Interviewer: The target is a HEAT repeat domain-containing protein from Paenibacillus: MDLMHLEQALVSGSQDEASAAISEVSRCNNKEVALILIYHLKNTENKILRNEIALALSDIRDPAAVEPIIDLLKNPKTLGSRGSLLYALRPFDYSSHLELLIDFVINGNFEVRHEANYLLQQLDIRIPENLINKIKKSIDDYEDRIDLLLETLSQFENEK

The starting design is a 78-residue minibinder: MRKFVKFDEDEPSQSHVVKSDSGKEFLVTLYRQGDDIYADVYDASDLSKPLKTVRFENADGEFFVHVDDEKDEVNVFE

Predicted structure:
């Protein structure tokens, strides 16, 4: 609603002031609000604010947020803070990003791989064969790693 | 509703009560175990077993607690 207040809070406000302004506007489907939020989503160096903006865009449900959030999920600067970004995708159509989600299931930390898997489960679609093969290859790689770890562990736990 | 929570390293176990629009209360307990921080989400009326547990491996200690009022459910994310 108050776009000037939102912009001022995002540019120069404290974390609490920014959070309050974001919460106030996140209950409405307003294109101008979404554009301001997307601009700051892309440009802020504050990871807490970035994730809060993504969650607010999720509440607003403007589909213009999808690709900016996906771009952030691919950016190394978001490593360790991707759970909120993935959660923010839930109300959107992310079905064009299956490979990214599968990559997160294969290689993500606990939070990331579980949320990526949840997002995949919400899609009632057929997974392309090349992505199925990617999953199968990853399973083979992890089985080889498990076997090697068991061998390594046996060397140190051997009571000869 | 959404709440930002910073894990206090001086308190190895800490709790936050959150309430949905329906009035249902949840307890979110944060604790460190090894190098990881865990979040247990409870129905506040039944603390015998958490509804869910989330593990955070790169423990910066900065979390969002999100209350989904439509599903009466709480999610915790970094």
């Amino acid at each position: 609603m108050d776009l000037m207040h939102l912009e001022q809070a995002l540019v120069s406000g404290s974390q609490d002031e920014a959070s309050a302004a974001i919460s106030e506007v996140s209950r409405c489907n307003n294109k101008e609000v979404a554009l301001i939020l997307i601009y700051h989503l892309k440009n802020t160096e504050n990871k807490i604010l970035r994730n809060e903006i993504a969650l607010a865009l999720s509440d607003i449900r403007d589909p213009a947020a999808v690709e900016p959030i996906i771009d952030l999920l691919k950016n190394p600067k978001t490593l360790g803070s991707r759970g909120s970004l993935l959660y923010a995708l839930r109300p959107f159509d992310y079905s064009s990003h299956l490979e990214l989600l599968i990559d997160f299931v294969i290689n993500g930390n606990f939070e990331v791989r579980h949320e990526a898997n949840y997002l995949l489960q919400q899609l009632d679609i057929r997974i392309p064969e090349n992505l199925i093969n990617k999953i199968k290859k990853s399973i083979d790689d992890y089985e080889d790693r498990i076997d090697l770890l068991l061998e390594t562990l046996s060397q140190f736990e051997n009571e000869k | 509703m959404r709440k930002f929570v910073k894990f206090d390293e001086d308190e190895p176990s800490q709790s936050h009560v959150v309430k949905s629009d329906s009035g249902k209360e949840f307890l979110v307990t944060l604790y460190r175990q090894g190098d990881d921080i865990y979040a247990d989400v409870y129905d506040a009326s039944d603390l015998s077993k958490p509804l869910k547990t989330v593990r955070f491996e790169n423990a910066d200690g900065e979390f969002f607690v999100h209350v989904d009022d439509e599903k009466d459910e709480v999610n915790v994310f970094e």

How does it sit?

Designer: It lays its strands across the target's helices. Binder F64 rests on target I48, N51, E52 and L55, binder F77 lies near target Y87, and binder residues 55 to 57 meet target N109, F110 and E111. All structures and binding effects here are inferred by computation, not observed.

Interviewer: We begin with I37->L, at a binder strand position with no steady target contact. Is predicted binding worse or better?

Designer: Neither; it is about unchanged. Leucine makes no lasting contact either, so the starting design remains the parent sequence.

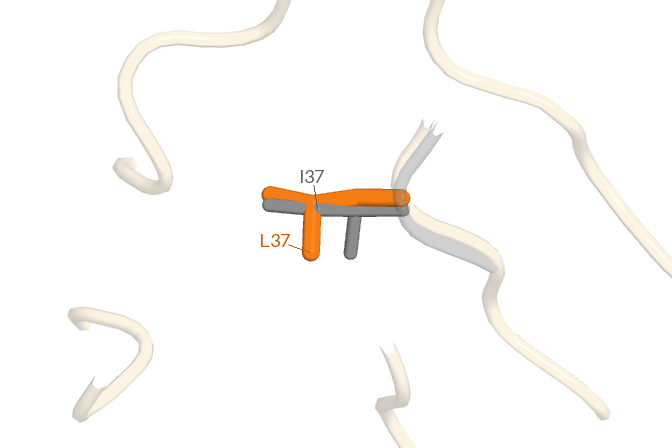
I37->L, with no target residue near enough to draw; close-ups show old side chains in gray, new ones in orange and target residues in blue. Each close-up shows one of several predicted models, with close polar atoms joined by dashes; the discussion ignores those that don't recur across predictions.

Interviewer: Next come E57->L and F64->E. E57 touches target N109 and hydrogen-bonds to the F110 backbone, while F64 covers the patch around target L55. Beneficial, detrimental or neutral?

Designer: Strongly detrimental, by prediction. No reliable bound arrangement emerges. Losing a hydrogen bond or putting charge on a partly oily patch could each be responsible.

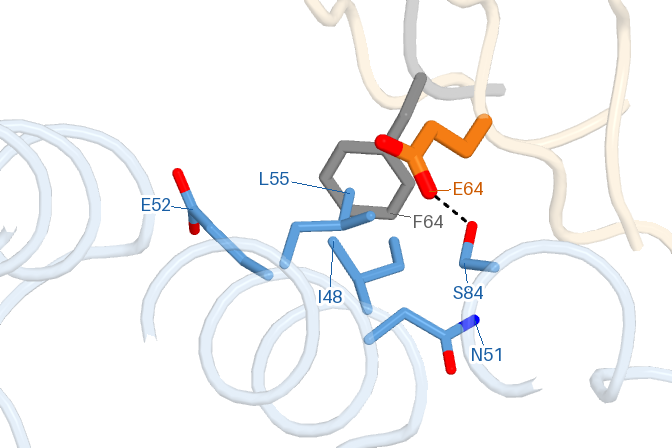
F64->E beside target I48, N51, E52 and L55.

Interviewer: The binder's last residue, E78, makes backbone hydrogen bonds to target S84 and E111, with its charge close to E111. True or false: E78->T changes predicted binding very little.

Designer: False; it improves. Threonine keeps those bonds and adds others to target E111 and the G83 backbone. Relief of repulsion between the acids probably helps. T78 joins the parent sequence.

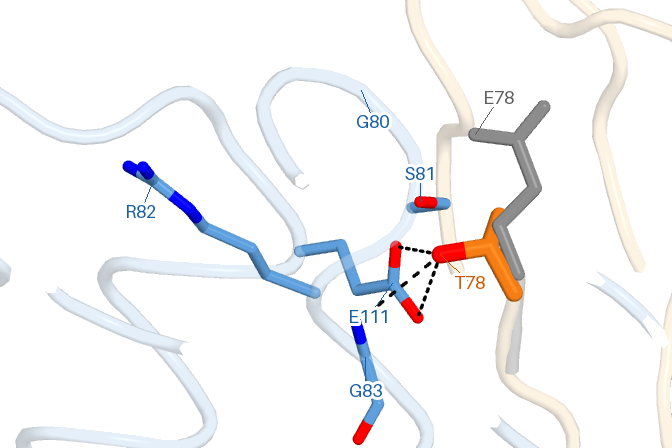
E78->T near target G83 and E111.

Interviewer: Would E57->A, at the loop residue meeting target N109 and F110, be a step backward?

Designer: Yes, predicted binding worsens greatly. Alanine holds neither contact, which suggests that glutamate's reach and backbone hydrogen bond anchor this loop.

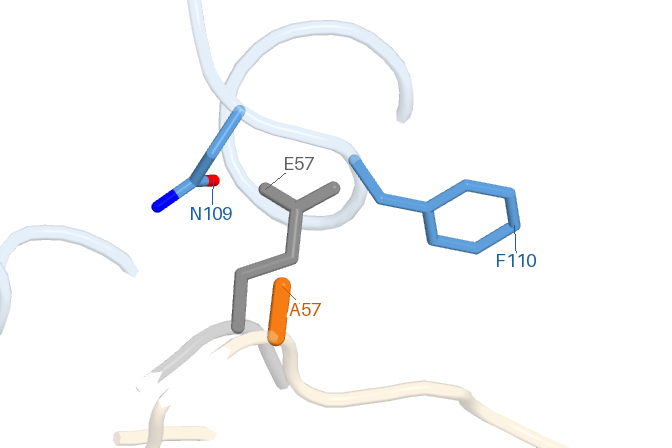
E57->A beside target N109 and F110.

Interviewer: Binder N75 touches and hydrogen-bonds to target Y87. Does the N75->Y variant hold on more tightly?

Designer: Seemingly not; its modelled grip stays similar. Tyrosine lies against target Y87 and R90 and hydrogen-bonds to R90, but binder E73 loses its salt bridge to R90. The effects may cancel, and N75 stays.

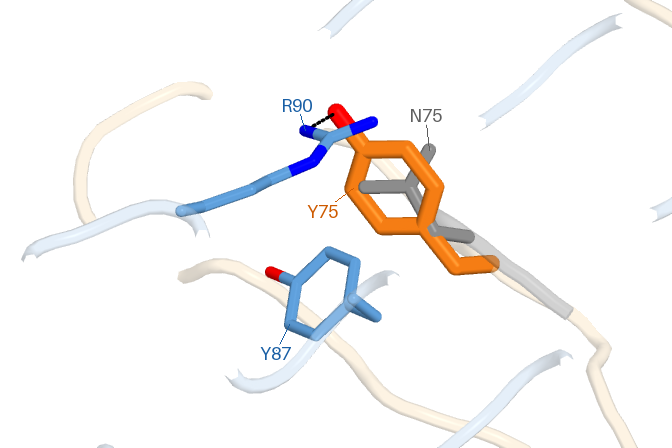
N75->Y beside target Y87 and R90.

Interviewer: Binder F4 rests on target I48. K71 hydrogen-bonds to target Y118 and sits near the like-charged R90. Do F4->L and K71->E together improve binding?

Designer: No, predicted binding is worse. Leucine still reaches I48, but glutamate finds no steady partner, and the E73 salt bridge and N75 hydrogen bond disappear. Neither mutation can be blamed alone.

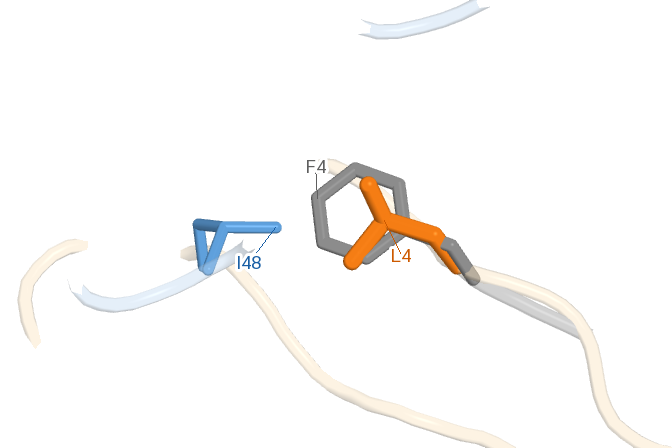
F4->L beside target I48.

Interviewer: Binder D60 forms a salt bridge with target K47. Is binding worse or better with D60->N?

Designer: Worse, in the prediction. Asparagine only grazes K47. It is nearly the same size as aspartate, so the missing charge is the likely cause.

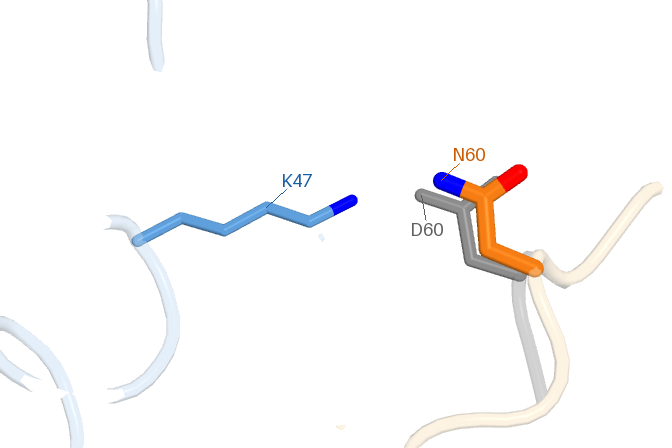
D60->N beside target K47.

Interviewer: How would you label V76->L, where the valine only brushes target E111?

Designer: Detrimental, as computed. Leucine also just brushes E111, so direct contact doesn't explain it. Binder V54, E73 and N75 all lose interactions, perhaps because the strand shifts.

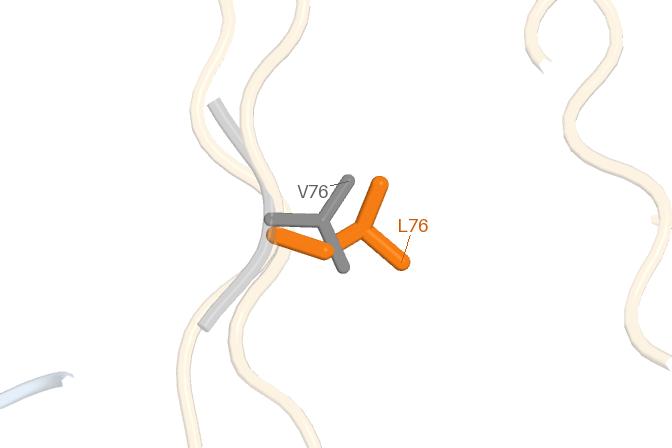
V76->L, with no target residue near enough to draw.

Interviewer: Binder F56 leans on target E111. True or false: F56->E makes little difference.

Designer: False; predicted binding deteriorates sharply, with no trustworthy placement on the target. Replacing a packing ring with an acid beside another acid plausibly costs both contact and charge compatibility.

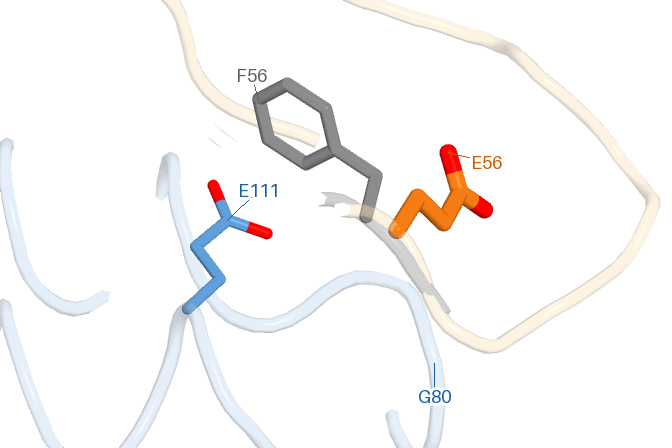
F56->E near target G80 and E111.

Interviewer: Binder R2 touches target L55 and forms a salt bridge with D59. Would R2->G set the design back?

Designer: No, the prediction is more like standing still. Glycine hardly reaches either, but the binder's M1 backbone bonds to D59 and its D21 pairs with target R27, possibly compensating. The parent sequence keeps R2.

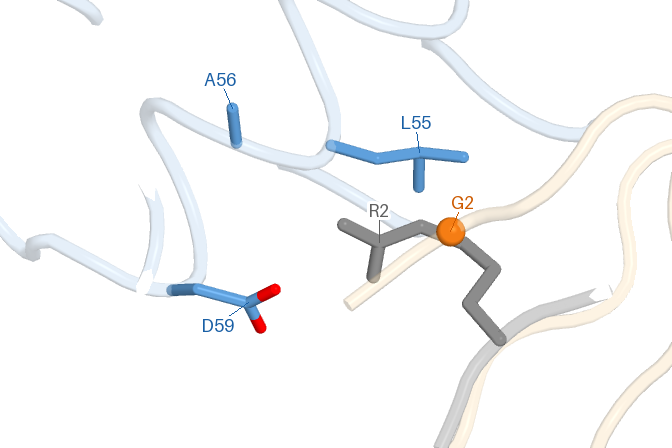
R2->G near target L55, A56 and D59.

Interviewer: In the parent sequence, F64 lies on target N51, E52 and L55. Does F64->D give a tighter hold?

Designer: Seemingly not; the modelled grip loosens greatly. Aspartate hydrogen-bonds to target S84, but gives up the ring's packing and sits near the negative E52. This patch appears to need nonpolar cover.

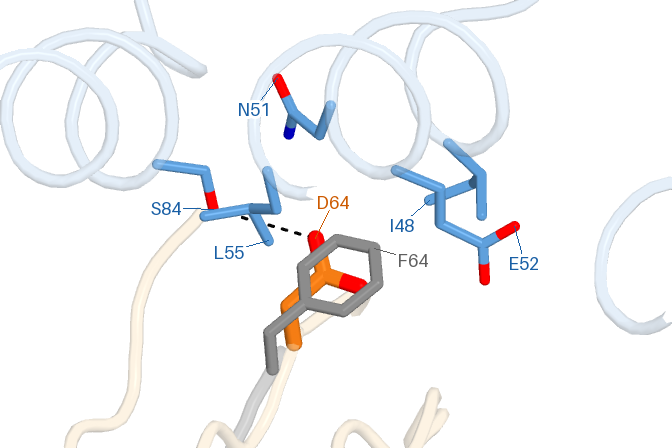
F64->D among target N51, E52, L55 and S84.

Interviewer: Binder R55 lies against target F110, near the like-charged R113, and V76 skims target E111. Does binding go up with R55->E and V76->F?

Designer: No, it is predicted to be far worse, and no dependable complex forms. Glutamate might have suited R113, but the bulky F76 obscures its effect. Even leucine fares poorly at 76.

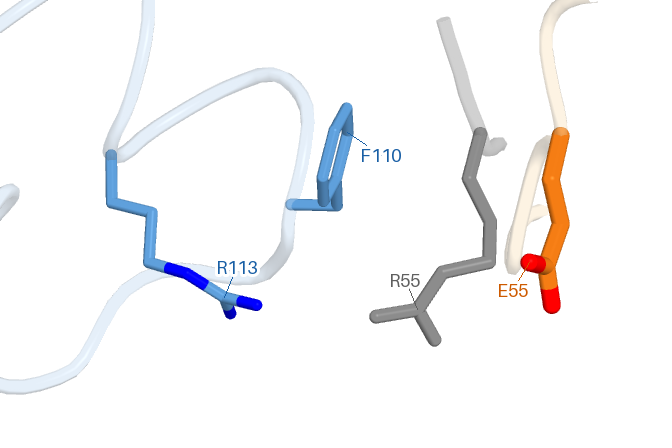
R55->E near target F110 and R113.

Interviewer: Binder H66 touches and hydrogen-bonds to target Y87. Worse or better with H66->V?

Designer: Better, by prediction. Valine keeps the packing without the hydrogen bond. Binder F64 regains target I48 and F77 regains E115, although N75 slips off Y87. A compact nonpolar residue may let the strands settle better. V66 is carried forward.

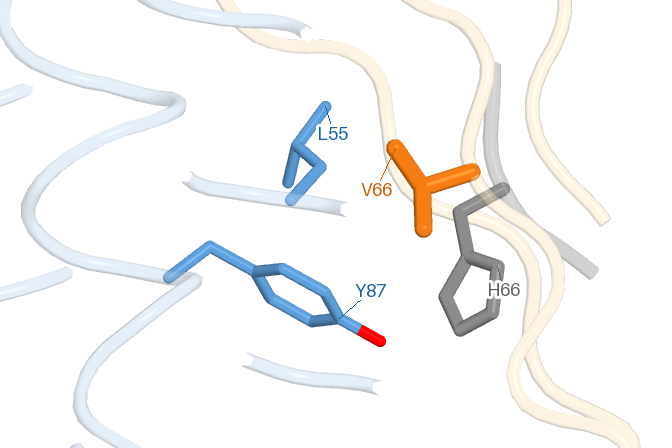
H66->V near target L55 and Y87.

Interviewer: Now R2->W with D68->N. R2 contacts target S26, L55, A56 and D59, while D68 scarcely reaches target Y87. Which label fits?

Designer: Beneficial, as modelled. Tryptophan spreads over target I22, S23, S26, E52, L55 and A56 and hydrogen-bonds to E52, while asparagine hydrogen-bonds to Y87. Broader packing and the new polar bonds could both contribute. Both mutations enter the parent sequence.

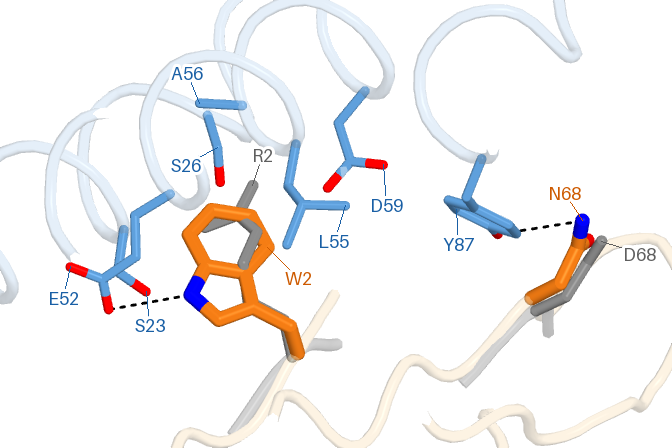
R2->W and D68->N with target S23, S26, E52, L55, A56 and Y87.

Interviewer: Binder T78 touches target S81 and hydrogen-bonds to R82, G83, S84 and E111. True or false: T78->Q changes little.

Designer: True, in the prediction. Glutamine loses several contacts, but its backbone still bonds to S84 and E111 and adds target N51. Threonine stays, though the earlier gain probably owes more to removing the acid than to threonine itself.

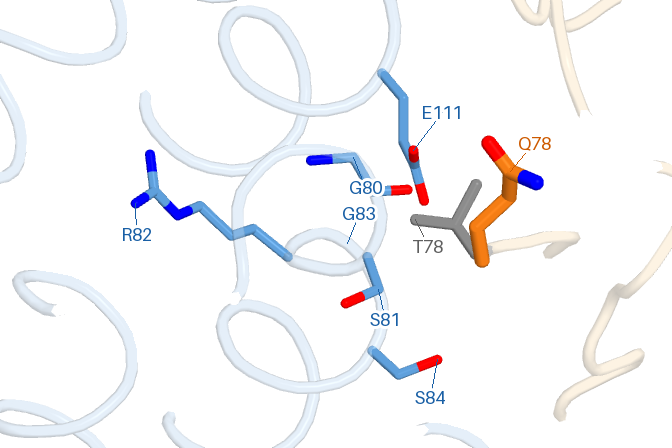
T78->Q near target S81, G83, S84 and E111.

Interviewer: Binder N75 now barely reaches target Y87 and R90. Would N75->Y be a step backward in this parent sequence?

Designer: Yes, predicted binding falls steeply. Tyrosine makes the same contacts as before, and E73 again loses R90. This time binder E57 also loses its bond to target F110, and M1 its bond to D59. The mutations adopted since may leave less room to accommodate the ring.

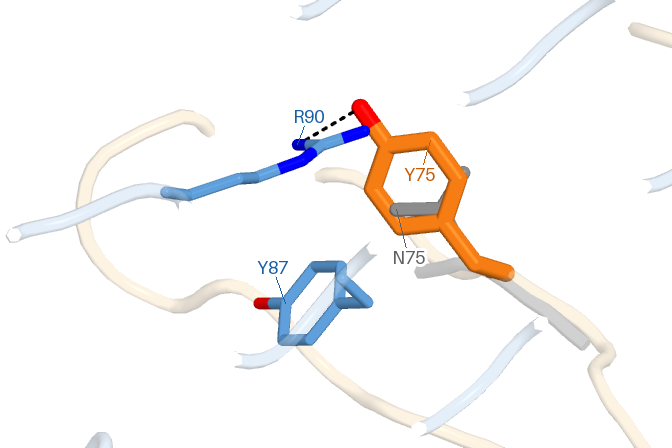
N75->Y against target Y87 and R90.

Interviewer: Take W2->R together with N75->Y. W2 covers the target from I22 to the L55 area, and N75 sits just off target Y87 and R90. A tighter hold?

Designer: Seemingly not; the computed grip loosens, though less than with N75->Y alone. Arginine restores the salt bridge to target D59, and tyrosine again takes R90 at E73's expense. Restoring arginine adds no apparent penalty here, so tryptophan can't be assumed to explain the earlier gain.

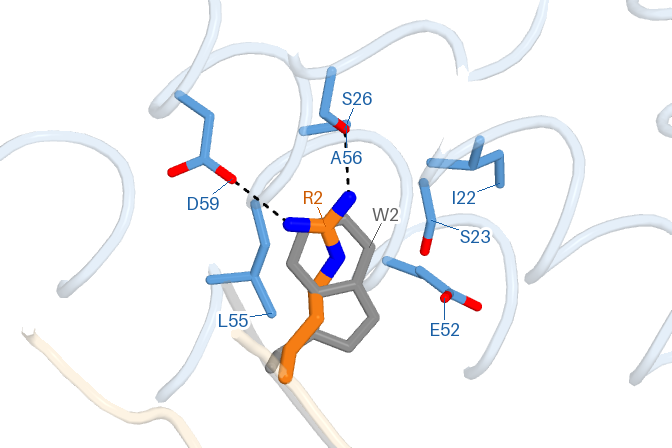
W2->R near target S26, L55, A56 and D59.

Interviewer: R55 rests on target F110, and T78 has its hydrogen bonds around target S84 and E111. Do R55->K and T78->M improve binding?

Designer: No, predicted binding stays about the same. Lysine still lies on F110, and methionine touches E111 and keeps the backbone bonds to it and S84. Those retained contacts may be enough. The parent sequence stands.

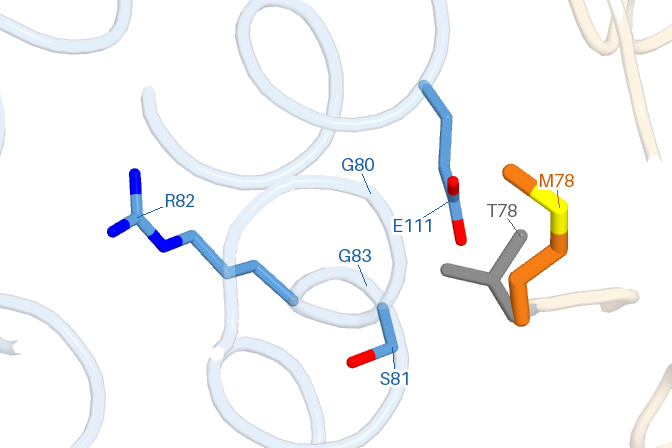
T78->M near target S81, G83 and E111.

Interviewer: And T78->Y, replacing the threonine tucked against target S81 and E111: worse or better?

Designer: Worse, as predicted. Tyrosine reaches target G80 and keeps a backbone bond to E111 but loses S84, while binder E57 loses its bond to F110. The ring may be too bulky to let the chain end seat.

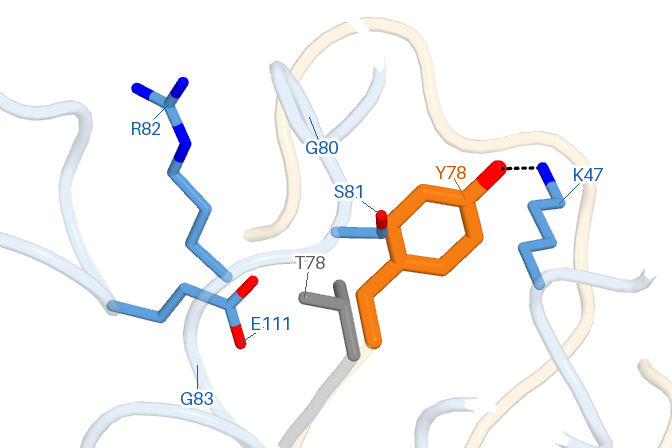
T78->Y near target G80, G83 and E111.

Interviewer: Which design comes out best overall?

Designer: The one carrying R2->W, H66->V, D68->N and E78->T, which has a confidently modelled interface and is predicted to bind far better than the start: MWKFVKFDEDEPSQSHVVKSDSGKEFLVTLYRQGDDIYADVYDASDLSKPLKTVRFENADGEFFVVVNDEKDEVNVFT

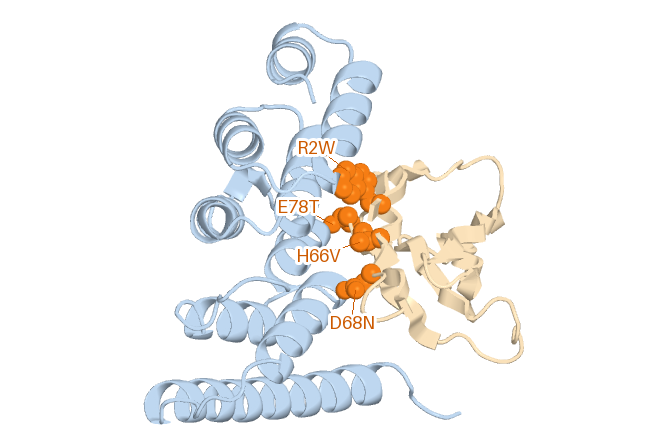
The final complex, with the target pale blue, the binder pale orange and side chains that differ from the start as orange spheres.

Interviewer: What does this target want from a binder?

Designer: The predictions favor aromatic cover from binder F64 on the target's I48 to L55 patch and from F56 against target E111. They favor E57 bonding to the target's F110 backbone and an acid at 60 facing target K47. Near target Y87 they prefer a compact nonpolar residue at 66, alongside F77, which is never varied. W2 and N68 are favored as a pair. Position 78 suits an uncharged, nonaromatic residue that preserves the backbone bonds to target S84 and E111.

They disfavor acids at binder positions 56, 64 and 78, near the target's glutamates, as well as extra bulk at 76 and tyrosine at 78. Tyrosine at 75 is also best avoided in the final design, despite its added contacts.